A tyrosine lies in the middle of the site, on a helix that also presents a glycine and a proline, with a group of positively charged side chains nearby. The site belongs to a PadR-like DNA-binding protein from Halobacteriales, and its partner here is a 91-residue minibinder. The structures are computed, and every verdict on binding is a prediction drawn from scoring a modelled interface, not a measurement.

The target, possibly a single domain of the protein: MNKLTSFQRDSLWIIAGLSKPNGVTIKDELEAYYDTAIQAGRLYPNLDTLVNKGLARKDKVDGRTNAYILTDHGHRALDARCKWIETYLNGIADE

The starting binder: MPLPPLDDDAAVEAYAREVLAELRGGPVDPADEEAVAERNLAYGERAMNRFERDMAEEFGPDADGRFVAKSSDDVYYLDKIFERFRDLLNQ

The two are predicted to dock like this:
Amino acid sequence: MNKLTSFQRDSLWIIAGLSKPNGVTIKDELEAYYDTAIQAGRLYPNLDTLVNKGLARKDKVDGRTNAYILTDHGHRALDARCKWIETYLNGIADE
Amino acid sequence: MPLPPLDDDAAVEAYAREVLAELRGGPVDPADEEAVAERNLAYGERAMNRFERDMAEEFGPDADGRFVAKSSDDVYYLDKIFERFRDLLNQ
């Protein structure tokens, strides 16, 4: 988690939340979140980094497009980040 | 440059090799894992941006001058071309 860029981290969260998105679906979600256009050239190499780090894996859908799937390692990494974030929630918790 | 037919693997390969040849970078020590990863990220980005420009020239850009994937064939094309760039970069 500490060696991911913010873009890679946000992409990993989207993969976890959407269950088997393809690359264009991930791109659309990032564009909605950032309120800006995202080029395929920024997206695809960063998704590949997540796969190479073992945080996500690719499966072919119908032998054609890639679905991105969170690995067990990816799950543990996101859980650890949630726990770390929780240690600082007092600064933004109103109730 | 002319886009390869989606179902012509040899044409896809030739296109990917031509794009990467034009990007030219110095050699990277394959034992330097950090340098290899940095090259793959940077060259992957530049190669995909070139492919996206070629797509926009062939099929017309959106209002912002970019290609927008609108069909399952477009998603497949993006996936297939990136996989060729990635595989060639890792040779």

The binder's second helix lies against target A40, G41, Y44, P45 and N46. Its third helix also meets that tyrosine, Y44, and reaches target K58, K60, R64 and N66. Each variant is made from the running best, initially the starting binder, and compared with it.

The first variant carries D79V and E83Y in the third helix. D79 hydrogen-bonds to the backbone of target N66, while E83 hydrogen-bonds to the same asparagine and forms a salt bridge with target K60. The variant is predicted to bind far worse. No reliable complex emerges, plausibly because two carboxylates have been removed from a polar, positive patch.

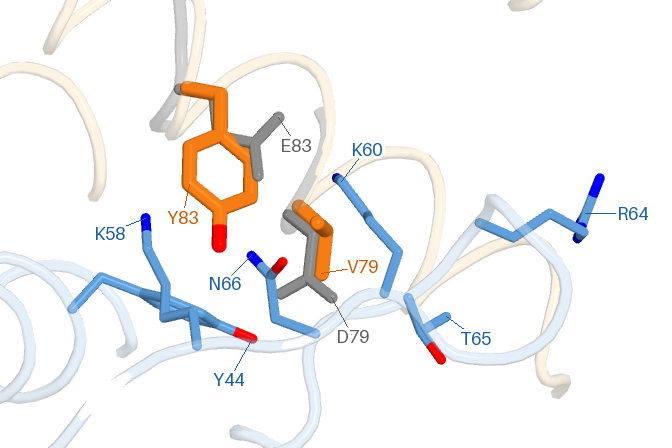
D79V and E83Y laid onto the earlier pose near target Y44, K60 and N66, with old side chains gray, new ones orange and target residues blue. In every panel, a dashed line is a polar contact in that particular model; the text counts only contacts that most of the models share.

Next, R24G alters a loop residue with no lasting target contact, and E83D shortens the partner of target K60 and N66. The modelled interface improves, and both mutations are kept. D83 retains both partners and adds a salt bridge to target K58. The shorter acid may sit better between the lysines, though the loop mutation could also contribute.

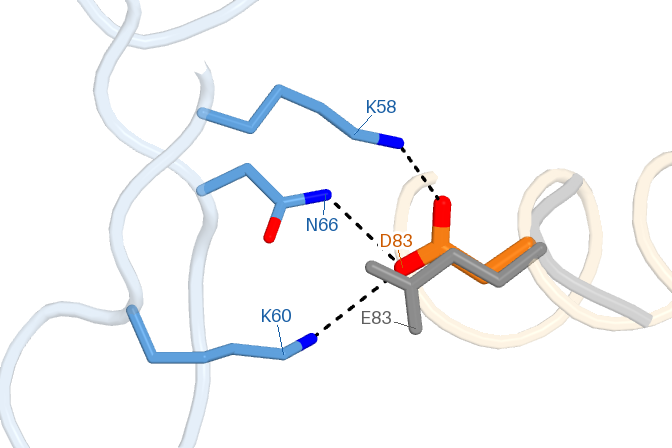
E83D beside target K58, K60 and N66.

M55L and A56I in the second helix, with P61A in a loop, change three residues that do not steadily touch the target. The result is a predicted gain and becomes the running best. The contacts do not explain it: the replacements also stay off the target, and binder E52 loses its hydrogen bond to the backbone of target A40.

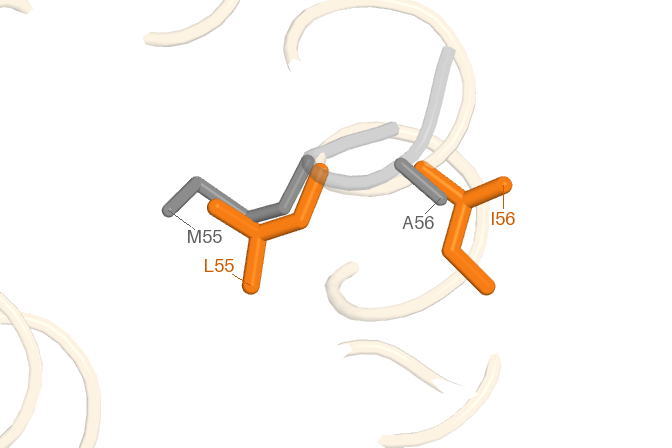
M55L and A56I, with no target residue close enough to draw.

E45A trims a second-helix residue resting on target G41, and D64A removes a loop acid with no regular target partner. This variant is far inferior by the score. It cannot be placed with confidence, so contacts offer no explanation, and this comparison alone cannot separate the two mutations.

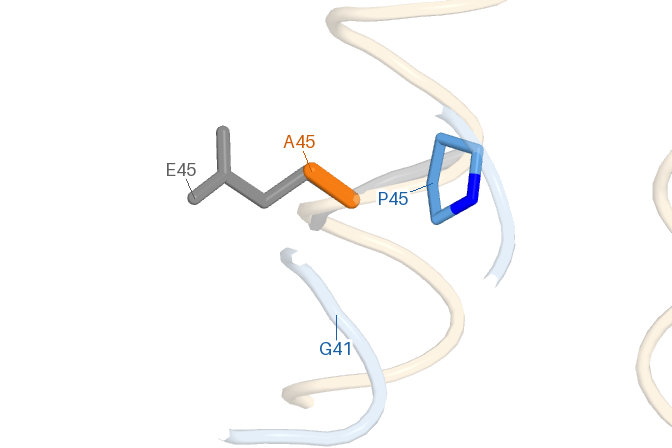
E45A near target G41 and P45.

In the third helix, V75S replaces a valine nestled against target N22, V24 and T65, while D83Q neutralizes the acid bridging the two lysines. The modelled interface deteriorates sharply. S75 gains a hydrogen bond to the backbone of target G23 but leaves T65, and Q83 makes only a hydrogen bond to target K58. Binder D79 pairs with K58 and gives up its backbone bond to target N66. The new polar contacts apparently cannot replace the lost packing and charge pairing.

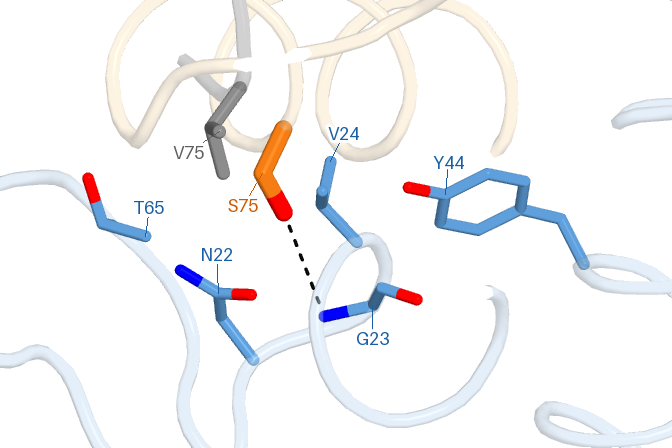
V75S among target N22, G23, V24 and T65.

N40T changes a second-helix residue that grazes target P45, and F82M replaces a third-helix ring spanning target Y44, P45 and D48. A large predicted loss follows. T40 remains marginal, while M82 no longer reaches D48. A flexible chain probably covers this surface less well than a broad ring, although its effect is not isolated.

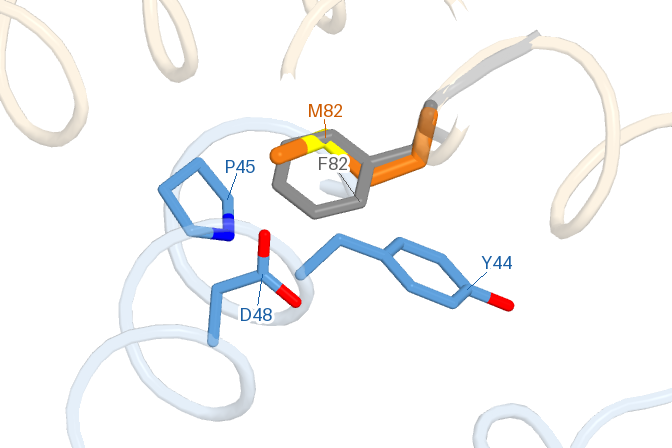
F82M opposite target Y44, P45 and D48.

L41I moves the branch point of a second-helix leucine lying on target P45 and N46, and F82L exchanges the ring over Y44, P45 and D48 for a smaller side chain. Binding is predicted to be much worse. I41 loses steady contact and L82 keeps only Y44. Binder N40 and Y43 now meet target P45, but packing is lost elsewhere, suggesting that shape matters here as well as hydrophobicity.

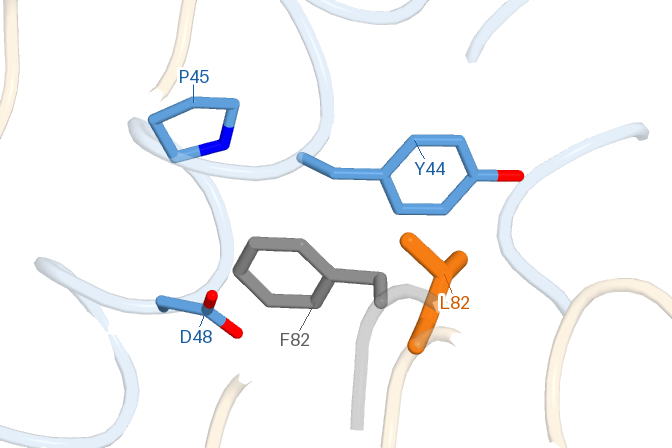
F82L with target Y44, P45 and D48.

Y43A and E45A put two alanines in the second helix, where Y43 has no consistent target contact and E45 lies on target G41. The variant is superior by the score, and both mutations are carried forward. A45 still touches G41, binder N49 gains target Q39, and binder E52 settles against target A40 and regains its backbone bond, though binder R66 leaves Q39. Small, helix-favoring residues may let the helix seat more snugly. Since E45A is tolerated here, suspicion for the earlier loss falls on D64A.

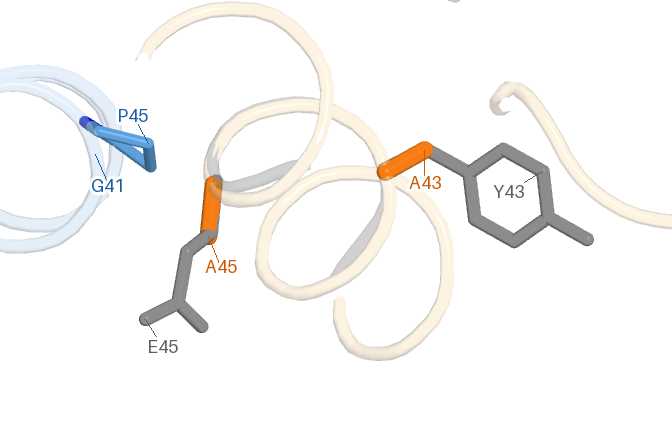
Y43A and E45A, shown with target G41 and P45.

L41Q puts an amide in place of the leucine on target P45 and N46, and L78V shortens a third-helix contact with target Y44. The predicted loss is large. Q41 keeps P45 and hydrogen-bonds to target T49 but leaves N46, while V78 still touches Y44. One new hydrogen bond seems poor compensation for less nonpolar surface.

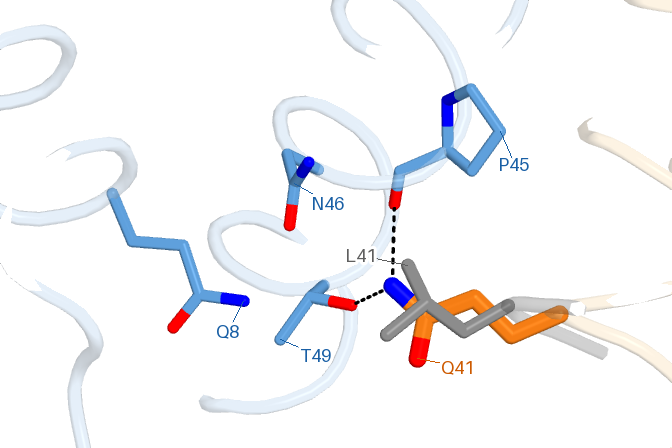
L41Q near target P45, N46 and T49.

Both R66K and D79E preserve charge. Binder R66, in a loop, leans on target A37, and D79 bonds to the backbone of target N66. This variant is predicted to bind far worse. The new lysine adds target Q39, and E79 keeps its backbone bond while adding a hydrogen bond to target Y44. However, binder M48 leaves Y44, and binder N49 loses target Q39 and G41. The new contacts may come at the price of unseating the second helix.

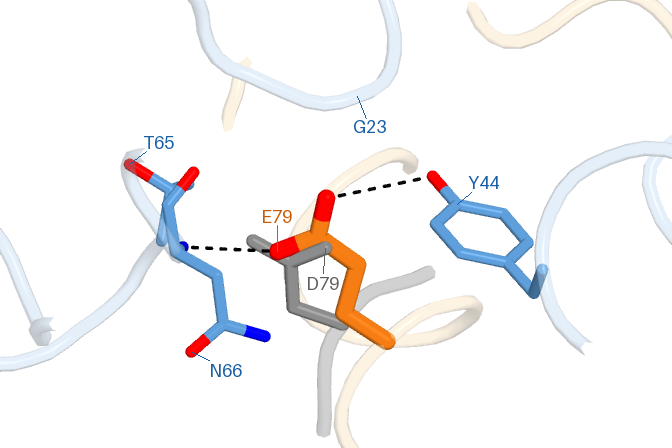
D79E beside target Y44, T65 and N66.

V68E, S72E and D74F lie in the loop and the start of the third helix, and of the old residues only S72 brushes the target, at R64 and T65. By the score, the variant is far inferior. Contacts are essentially unchanged and leave the loss unexplained.

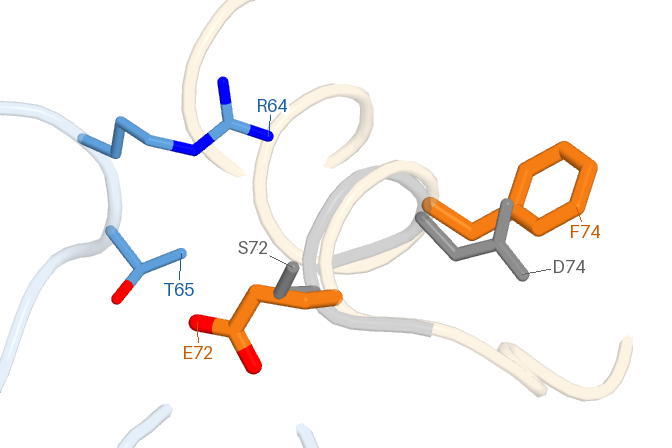
S72E and D74F near target R64 and T65.

L41T shortens the leucine covering target P45 and N46, and N49M replaces a second-helix amide that touches target Q39 and bonds to the backbone of G41. The modelled interface deteriorates greatly. Both new side chains merely skim the target, and binder A45 and E52 lose their packing. Methionine cannot supply the amide's hydrogen bond and threonine has less reach than leucine, so the helix probably loosens at two points.

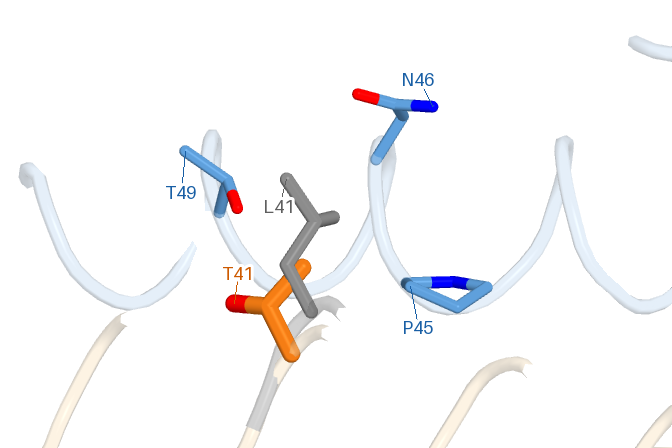
L41T with target P45, N46 and T49.

A45I, R66I and F82I place isoleucine at the binder's contacts with target G41, with A37, and with Y44, P45 and D48, respectively. The outcome is a large predicted loss. No dependable pose is found; beta-branched side chains may fit these surfaces poorly, but no single mutation can be blamed.

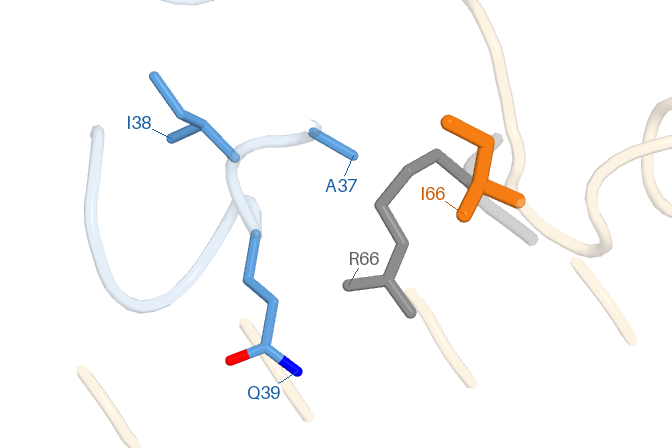
R66I laid onto the earlier pose beside target A37, I38 and Q39.

G24R and D83E restore two starting residues. G24 has no steady target partner, whereas D83 engages target K58, K60 and N66. Predicted binding is far worse, and the model settles on no trustworthy arrangement. This agrees with the earlier gain from the opposite mutations and may reflect a preference for the shorter acid, but again the two positions change together.

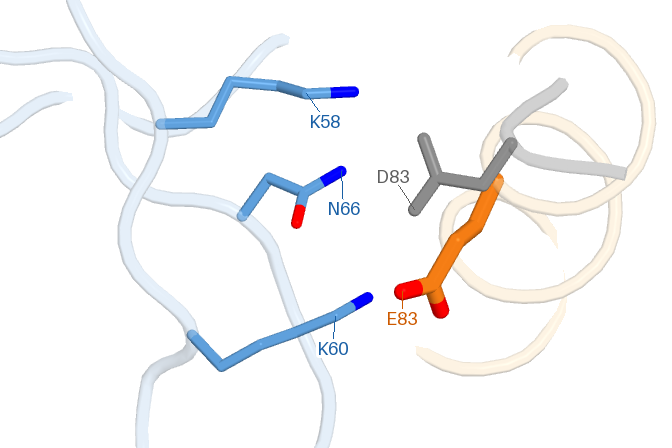
D83E laid onto the earlier pose among target K58, K60 and N66.

D73Y, Y76S and L78V run along the third helix, where D73 forms a salt bridge with target R64, Y76 lies against that arginine, and L78 meets target Y44. The variant proves much inferior by the score. S76 and V78 keep their partners with smaller side chains, but Y73 makes no stable contact, and packing on target V24, A37 and A40 diminishes. The lost charge pair and reduced bulk may both matter.

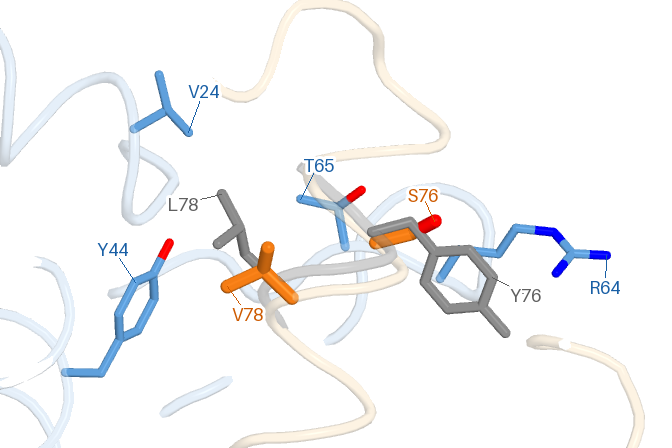
Y76S and L78V with target V24, Y44, R64 and T65.

A45H enlarges the residue on target G41, D64F replaces the loop acid that lacks a target partner, and F82Y adds a hydroxyl to the ring over target Y44, P45 and D48. The modelled interface deteriorates markedly. H45 and Y82 keep those contacts and F64 grazes target A40, but binder N49 loses target Q39 and G41, and binder R66 leaves target A37. Crowding at the glycine, a disturbed loop or the added hydroxyl could each be responsible.

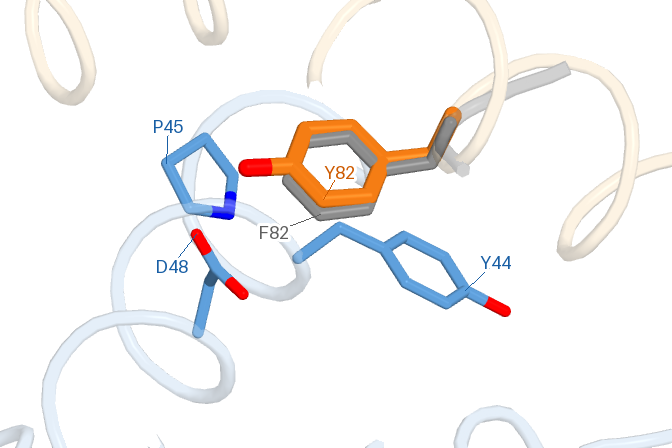
F82Y against target Y44, P45 and D48.

The best design overall is the one produced by Y43A and E45A, which also inherits R24G, M55L, A56I, P61A and E83D. It is predicted to bind far better than the starting binder, and its interface is modelled with confidence.

Its sequence: MPLPPLDDDAAVEAYAREVLAELGGGPVDPADEEAVAERNLAAGARAMNRFERDLIEEFGADADGRFVAKSSDDVYYLDKIFDRFRDLLNQ

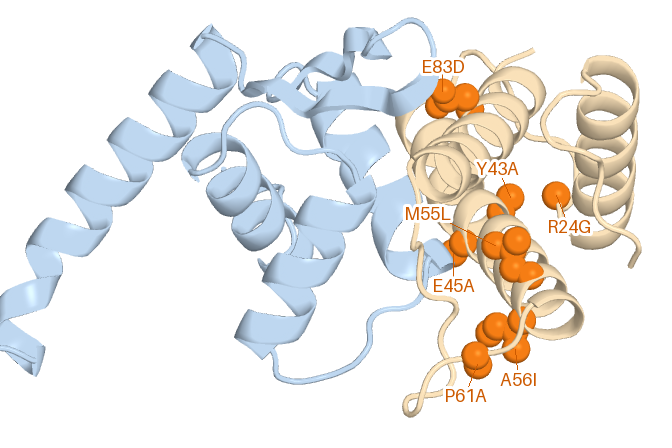
The whole final complex, with the target pale blue, the binder pale orange and side chains that differ from the start as orange spheres.

The predictions favor a binder that covers target Y44 and P45 with well-fitted nonpolar side chains: leucines at 41 and 78, methionine at 48 and phenylalanine at 82, with valine at 75 against nearby target V24. Opposite target G41 they favor a small residue at 45, found together with alanine at 43, while binder N49 and E52 hydrogen-bond to the target backbone. Short acids suit the basic patch, with binder D73 at target R64, D79 at the backbone of N66, and D83 between K58 and K60; binder R86 answers target D48.

Because every variant combines mutations, these preferences are inferences. The predictions argue against shrinking or reshaping the nonpolar anchors, neutralizing or lengthening those aspartates, and replacing binder D64 merely because it lacks a target contact. Even a conservative mutation, or one that adds a hydrogen bond, is best judged by whether both helices keep their modelled contacts.